The target is an M67 family metallopeptidase from an Anaerolineales bacterium, possibly just one domain of it: MFDFNDLMGPRPTMLQLTATQLAALLSHLRDVLPEEGCGLLAGQNGVVRQVIPVENELHSETRFAMAGSPMVSALVDILKAGWQLSAIYHSHPAGPARLSPTDLAQLSYPDTLQLVVSLAQPDTPDLRAYWVEDGEIEAIPIQIV

The starting design is an 88-residue minibinder: MRIRMRVSNDDISLEATLEEDEDGEKTLTVEVEAAEPTEESERLRSSADAIARLFNRNKSVPDIRALVTALAEKYGIDADVTVEEEVD

The site centres on a target helix carrying Met71, Val72, Leu75, Val76 and Leu79, with Asp77 and Lys80 adding charge. Nearby lie the target's N-terminal loop and its stretch around Tyr109 and Asp111. The binder meets this surface with two helices and the loop between them. Every structure and binding effect described here is computed, not measured.

## Step 1: Y75Q

We begin with Y75Q, and predicted binding worsens sharply. Tyr75, on the binder's second helix, only grazes the target's Val76 and Lys80, yet with glutamine the complex can no longer be modelled with confidence. The ring may matter more than those light contacts suggest.

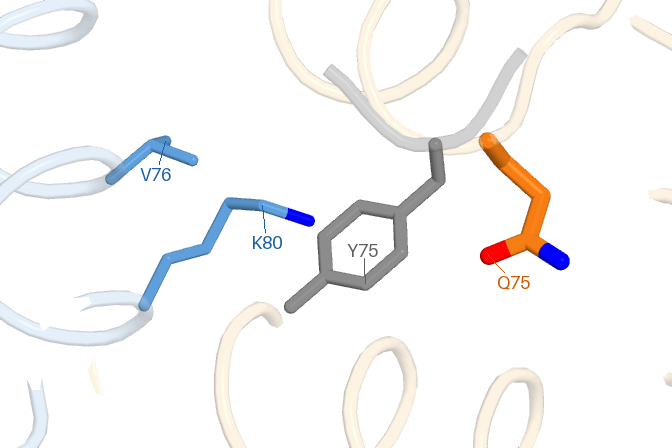
Y75Q overlaid on the earlier design's pose near target Val76 and Lys80, with the old side chain gray, the new one orange and target residues blue. Here and below, any dashes link polar atoms that lie close in one sampled model; the text follows the consensus of the predictions, so the two can differ.

## Step 2: A50I

In terms of predicted binding, A50I is a step backward from the running best. Ala50, on the binder's first helix, sits against target Leu79, whereas isoleucine meets Leu7 and Met8 in a shifted pose. The binder picks up contacts with target Phe2 and Gly68, but its Ile51 leaves Leu79 and its Arg57 loses a salt bridge to target Asp111. The larger side chain probably does not fit the original arrangement.

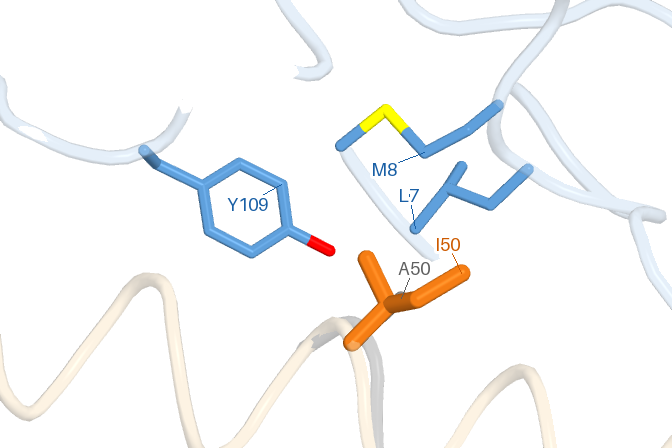
A50I with target Leu7, Met8 and Tyr109, the old binder overlaid on the new pose.

## Step 3: F55Y

F55Y renders the binder less potent in the prediction. Phe55, on the first helix, rests against the target's Met71 and Val72; tyrosine merely brushes Met71 and Tyr109, and binder Arg57 comes away from target Pro110. I suspect this greasy patch has no good place for a hydroxyl.

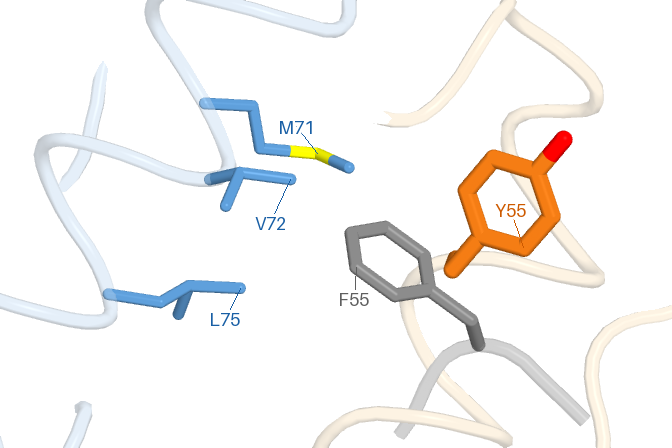
F55Y beside target Met71, Val72 and Leu75.

## Step 4: L67M

Next comes L67M, and modelled binding worsens. Both side chains reach target Val72 from the second helix, but methionine shifts the pose. Binder Ser46 gains a hydrogen bond to the backbone of target Asn5, while binder Arg57 loses its hold on Pro110 and Asp111, and binder Asn58 its packing against Tyr109. Leucine's branched shape may seat the helix better.

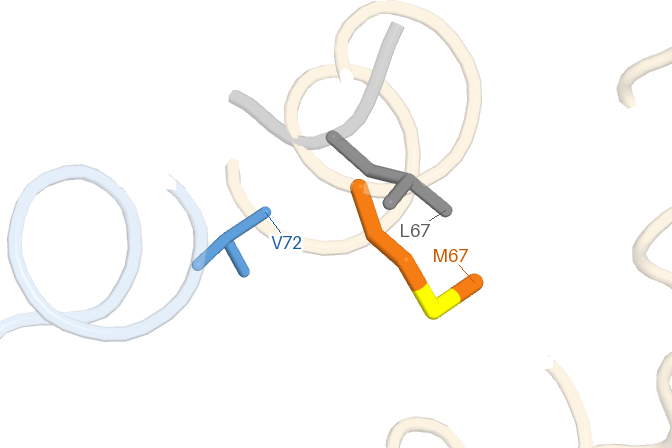
L67M beside target Val72.

## Step 5: K59L

For predicted binding, K59L is a setback relative to the running best. Lys59, in the binder's loop, hydrogen-bonds to the backbone of target Ala105. Leucine cannot make that bond with its side chain and only skims target Val72, with the binder docked differently. An added hydrophobe here may encourage a poorer arrangement.

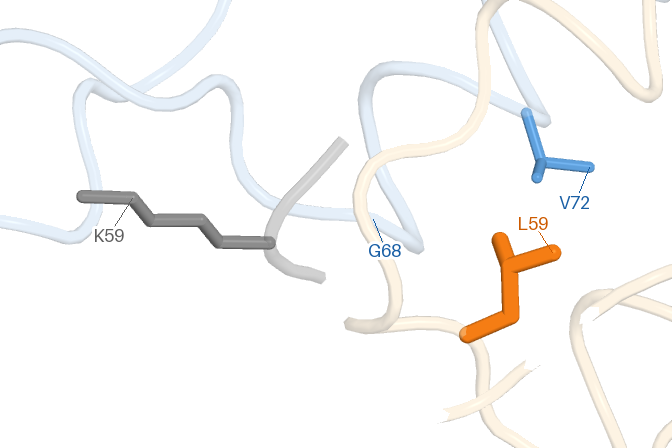
K59L with target Gly68 and Val72, the old binder overlaid on the new pose.

## Step 6: N58T

N58T makes the binder more potent in the model, and is carried forward. Asn58, at the end of the first helix, touches target Ser108 and Tyr109 and hydrogen-bonds to the latter. Threonine keeps only the packing against Tyr109, so the contacts do not account for the gain.

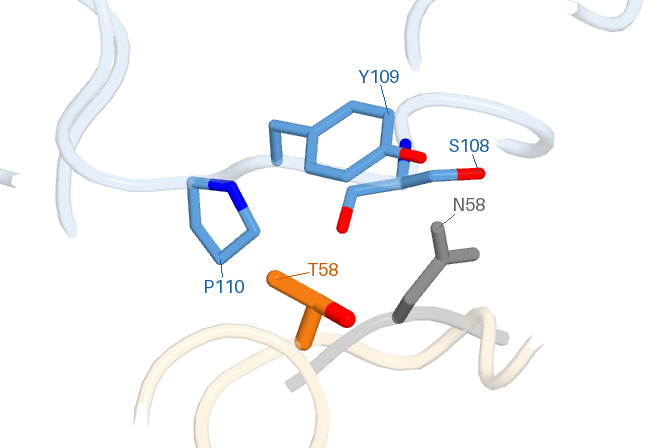
N58T beside target Ser108, Tyr109 and Pro110.

## Step 7: T58I

With T58I, predicted binding worsens. Threonine lies against target Tyr109, but isoleucine ends up on Val72 in a different pose. Both are beta-branched, so the likelier difficulty is isoleucine's greater bulk or lack of polarity. Thr58 stays.

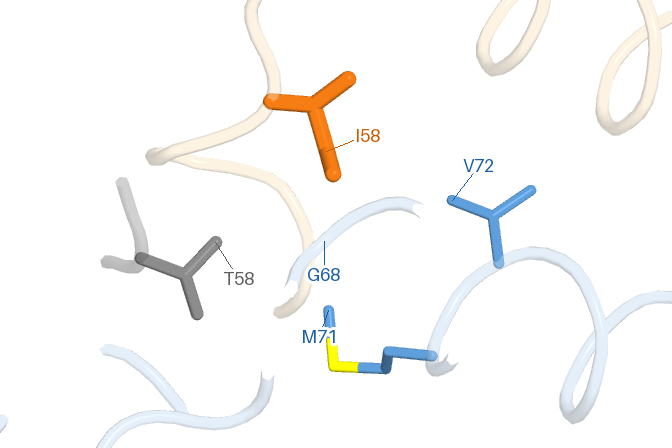
T58I with target Gly68, Met71 and Val72, the old binder overlaid on the new pose.

## Step 8: R43D

In terms of computed binding, R43D is an improvement over the running best. Arg43, on the first helix, makes only glancing contact with target Phe2, while aspartate forms a salt bridge with target Lys80. Reversing the charge gives that lysine a partner, which plausibly explains the gain. The running best now carries N58T and R43D.

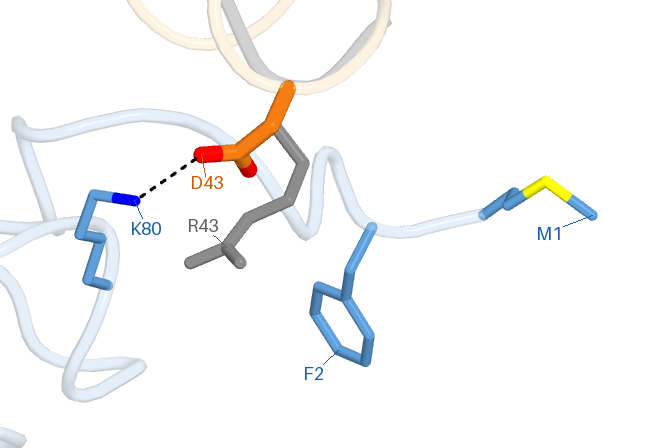
R43D with target Met1, Phe2 and Lys80.

## Step 9: K74I

K74I leaves the binder less potent in the prediction. Lys74, on the second helix, lies along target Val76, hydrogen-bonds to Ser73 and forms a salt bridge with Asp77. Isoleucine touches Ser73 and Val76 but can make neither polar interaction. Some packing appears at target Leu7 and Asp111, but binder Asp43 loses its salt bridge, and binder Thr58 and Tyr75 lose contacts too. The lysine's charged tip seems to matter.

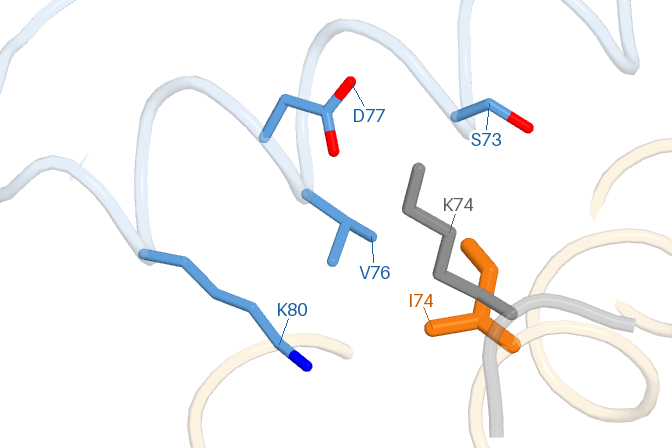
K74I with target Ser73, Val76, Asp77 and Lys80.

## Step 10: S60V

Turning to S60V, modelled binding worsens. In the running best, Ser60 of the binder's loop touches target Ser108 and Tyr109 and hydrogen-bonds to Tyr109. Valine keeps both neighbours but has no hydroxyl, so the missing bond is the simplest explanation.

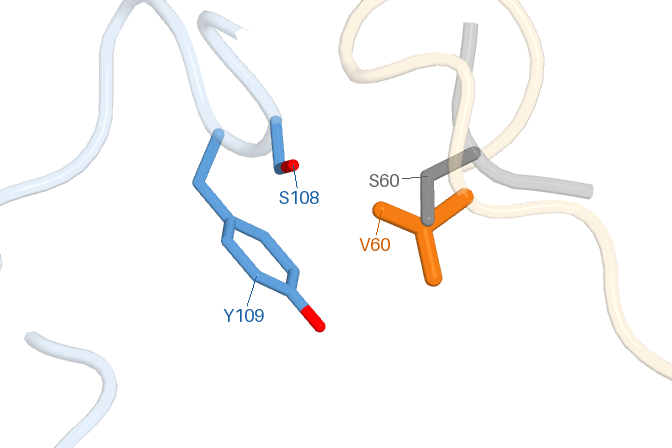
S60V beside target Ser108 and Tyr109.

## Step 11: Y75N

For predicted binding, Y75N is a long step backward from the running best. Binder Tyr75 by now lies against target Val76 and Lys80. Asparagine trades that packing for a hydrogen bond to Lys80, and the backbone of binder Lys74 adds another. However, binder Asp43 loses its salt bridge, and binder Ala70 and Leu71 come off target Ser69 and Val72. Together with glutamine, this suggests that an amide cannot replace the ring's broad surface.

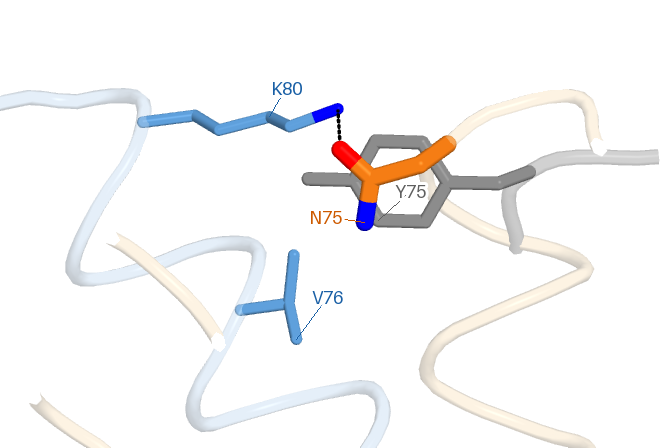
Y75N beside target Val76 and Lys80.

## Step 12: K74V

K74V renders the binder far less potent in the model. Like isoleucine, valine touches target Ser73 and Val76 but gives up lysine's hydrogen bond to Ser73 and salt bridge to Asp77. The contacts do not explain the steeper fall, though valine is shorter and a poor helix former.

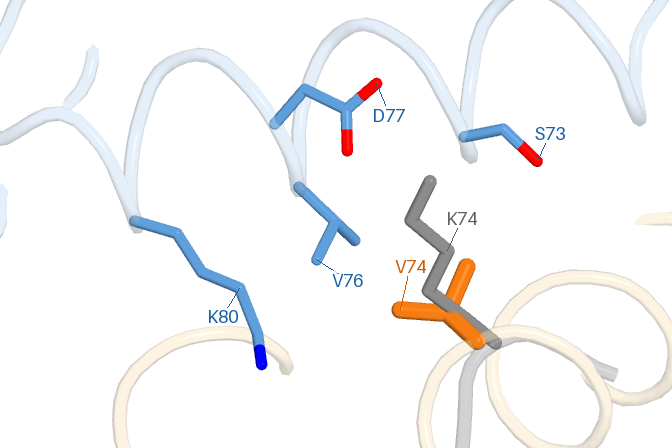
K74V with target Ser73, Val76, Asp77 and Lys80.

## Step 13: L54I

With L54I, predicted binding worsens greatly. Leu54, on the first helix, bridges the target's Leu7, Met8 and Leu75. Isoleucine keeps the first two and adds Phe4, but lets go of Leu75. Binder Ser46 gains target Phe2, while binder Phe55 also leaves Leu75, Arg57 leaves Met8, and Arg53 loses its hydrogen bond to the backbone of target Asn5. Branching close to the backbone probably denies this position its reach to the target helix.

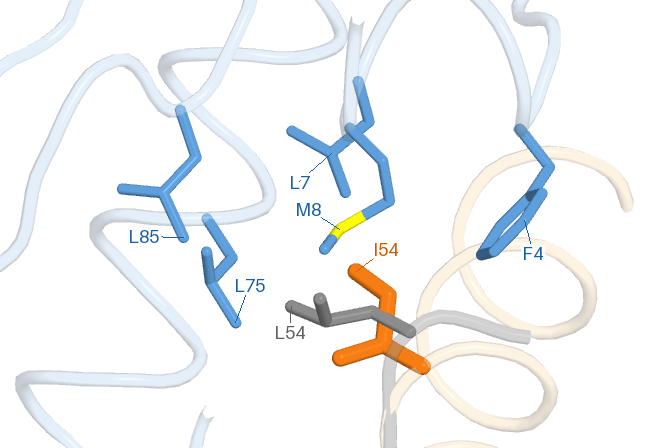
L54I among target Phe4, Leu7, Met8, Leu75 and Leu85.

## Step 14: L54F

In terms of predicted binding, L54F is an advance on the running best. Phenylalanine retains leucine's contacts with target Leu7, Met8 and Leu75, and extends to Met71, Leu85 and Tyr109. The ring appears to fill a hydrophobic pocket that leucine only partly occupies. L54F joins N58T and R43D in the running best.

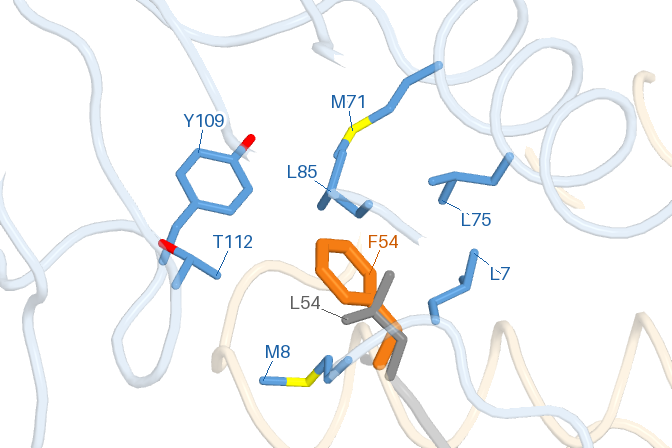
L54F among target Leu7, Met8, Met71, Leu75, Leu85, Tyr109 and Thr112.

## Step 15: K59G

K59G makes the binder neither more nor less potent in the prediction, and is not kept. Binder Lys59 has no persistent target contact at this stage, and glycine just grazes target Ser108, while binder Thr58 loses touch with target Met8. The lysine looks dispensable here, so leucine's earlier cost may have come from what it added, although that was in a different background.

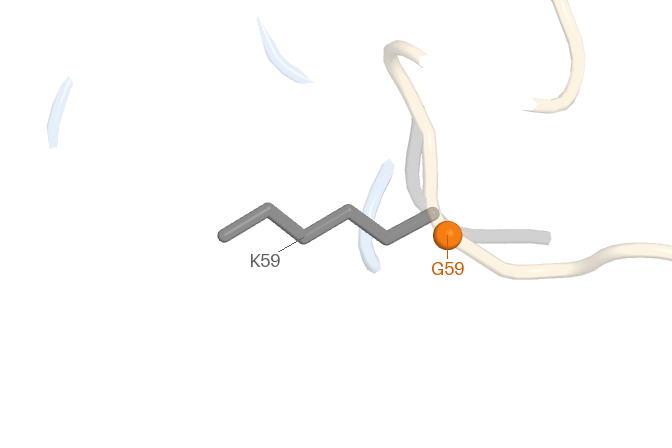
K59G, with no target residue near enough to be drawn.

## Step 16: R57D

With R57D, modelled binding holds. Arg57, on the first helix, touches target Met8 and forms a salt bridge with Asp111. Aspartate makes no lasting contact, and binder Arg53 loses its bond to the backbone of target Asn5. The contacts would suggest a penalty, so perhaps these polar interactions contribute little once the competition from water is counted. Arg57 stays.

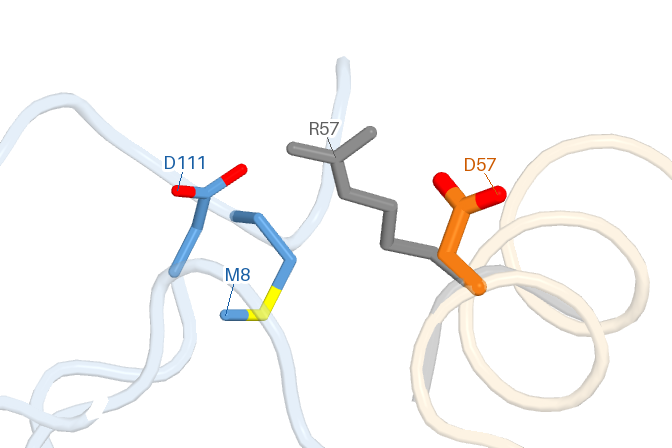
R57D with target Met8 and Asp111.

## Step 17: K74L

For predicted binding, K74L is a step down from the running best. Leucine preserves the packing against target Ser73 and Val76, but not lysine's hydrogen bond or its salt bridge to Asp77, and binder Tyr75 slips off Val76. Leucine suits helices well, so the loss shared by all three replacements is more likely due to the missing amino group.

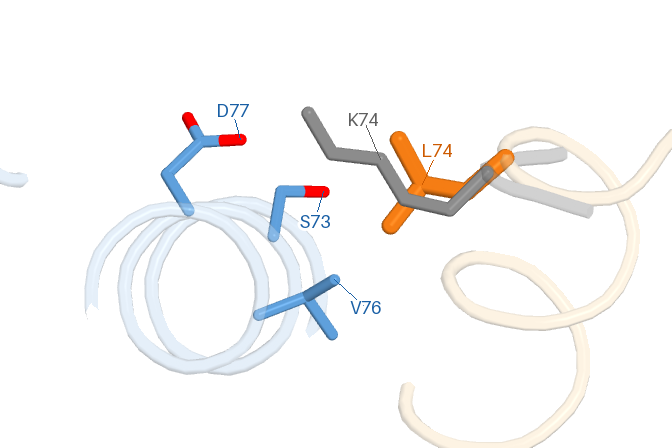
K74L with target Ser73, Val76 and Asp77.

## The resulting design

The best design overall carries R43D, L54F and N58T: MRIRMRVSNDDISLEATLEEDEDGEKTLTVEVEAAEPTEESEDLRSSADAIARFFNRTKSVPDIRALVTALAEKYGIDADVTVEEEVD

It is predicted to bind far better than the starting design, and its interface is modelled with confidence.

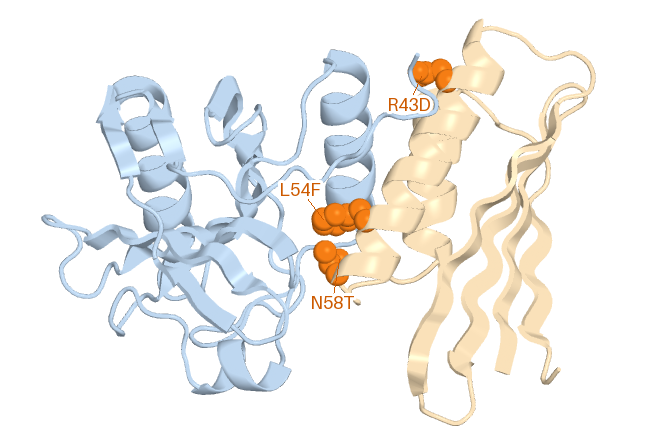
The whole final complex, with the target pale blue, the binder pale orange and the side chains that differ from the start as orange spheres.

## What this target wants

The predictions favor a closely fitted hydrophobic centre. Binder position 54 does best with phenylalanine, reaching from the target's N-terminal loop to its Met71, Leu75, Leu85 and Tyr109. Around it, they favor a small alanine at binder position 50 against target Leu79, phenylalanine at 55 against Met71, Val72 and Leu75, leucine at 67 against Val72, and tyrosine at 75 across Val76 and Lys80.

At the edges, they favor charges that complement the target helix: binder Asp43 for Lys80, and binder Lys74 for Asp77 and Ser73. Near target Tyr109, small polar side chains are preferred, with threonine at binder position 58 and serine at 60. The side chains of binder Arg57 and Lys59 seem less essential.

The changes that the predictions disfavor are beta-branching at binder position 54, extra bulk at 50, a hydroxyl at 55, methionine at 67, amides at 75, and aliphatic replacements for the polar residues at 58, 59, 60 and 74.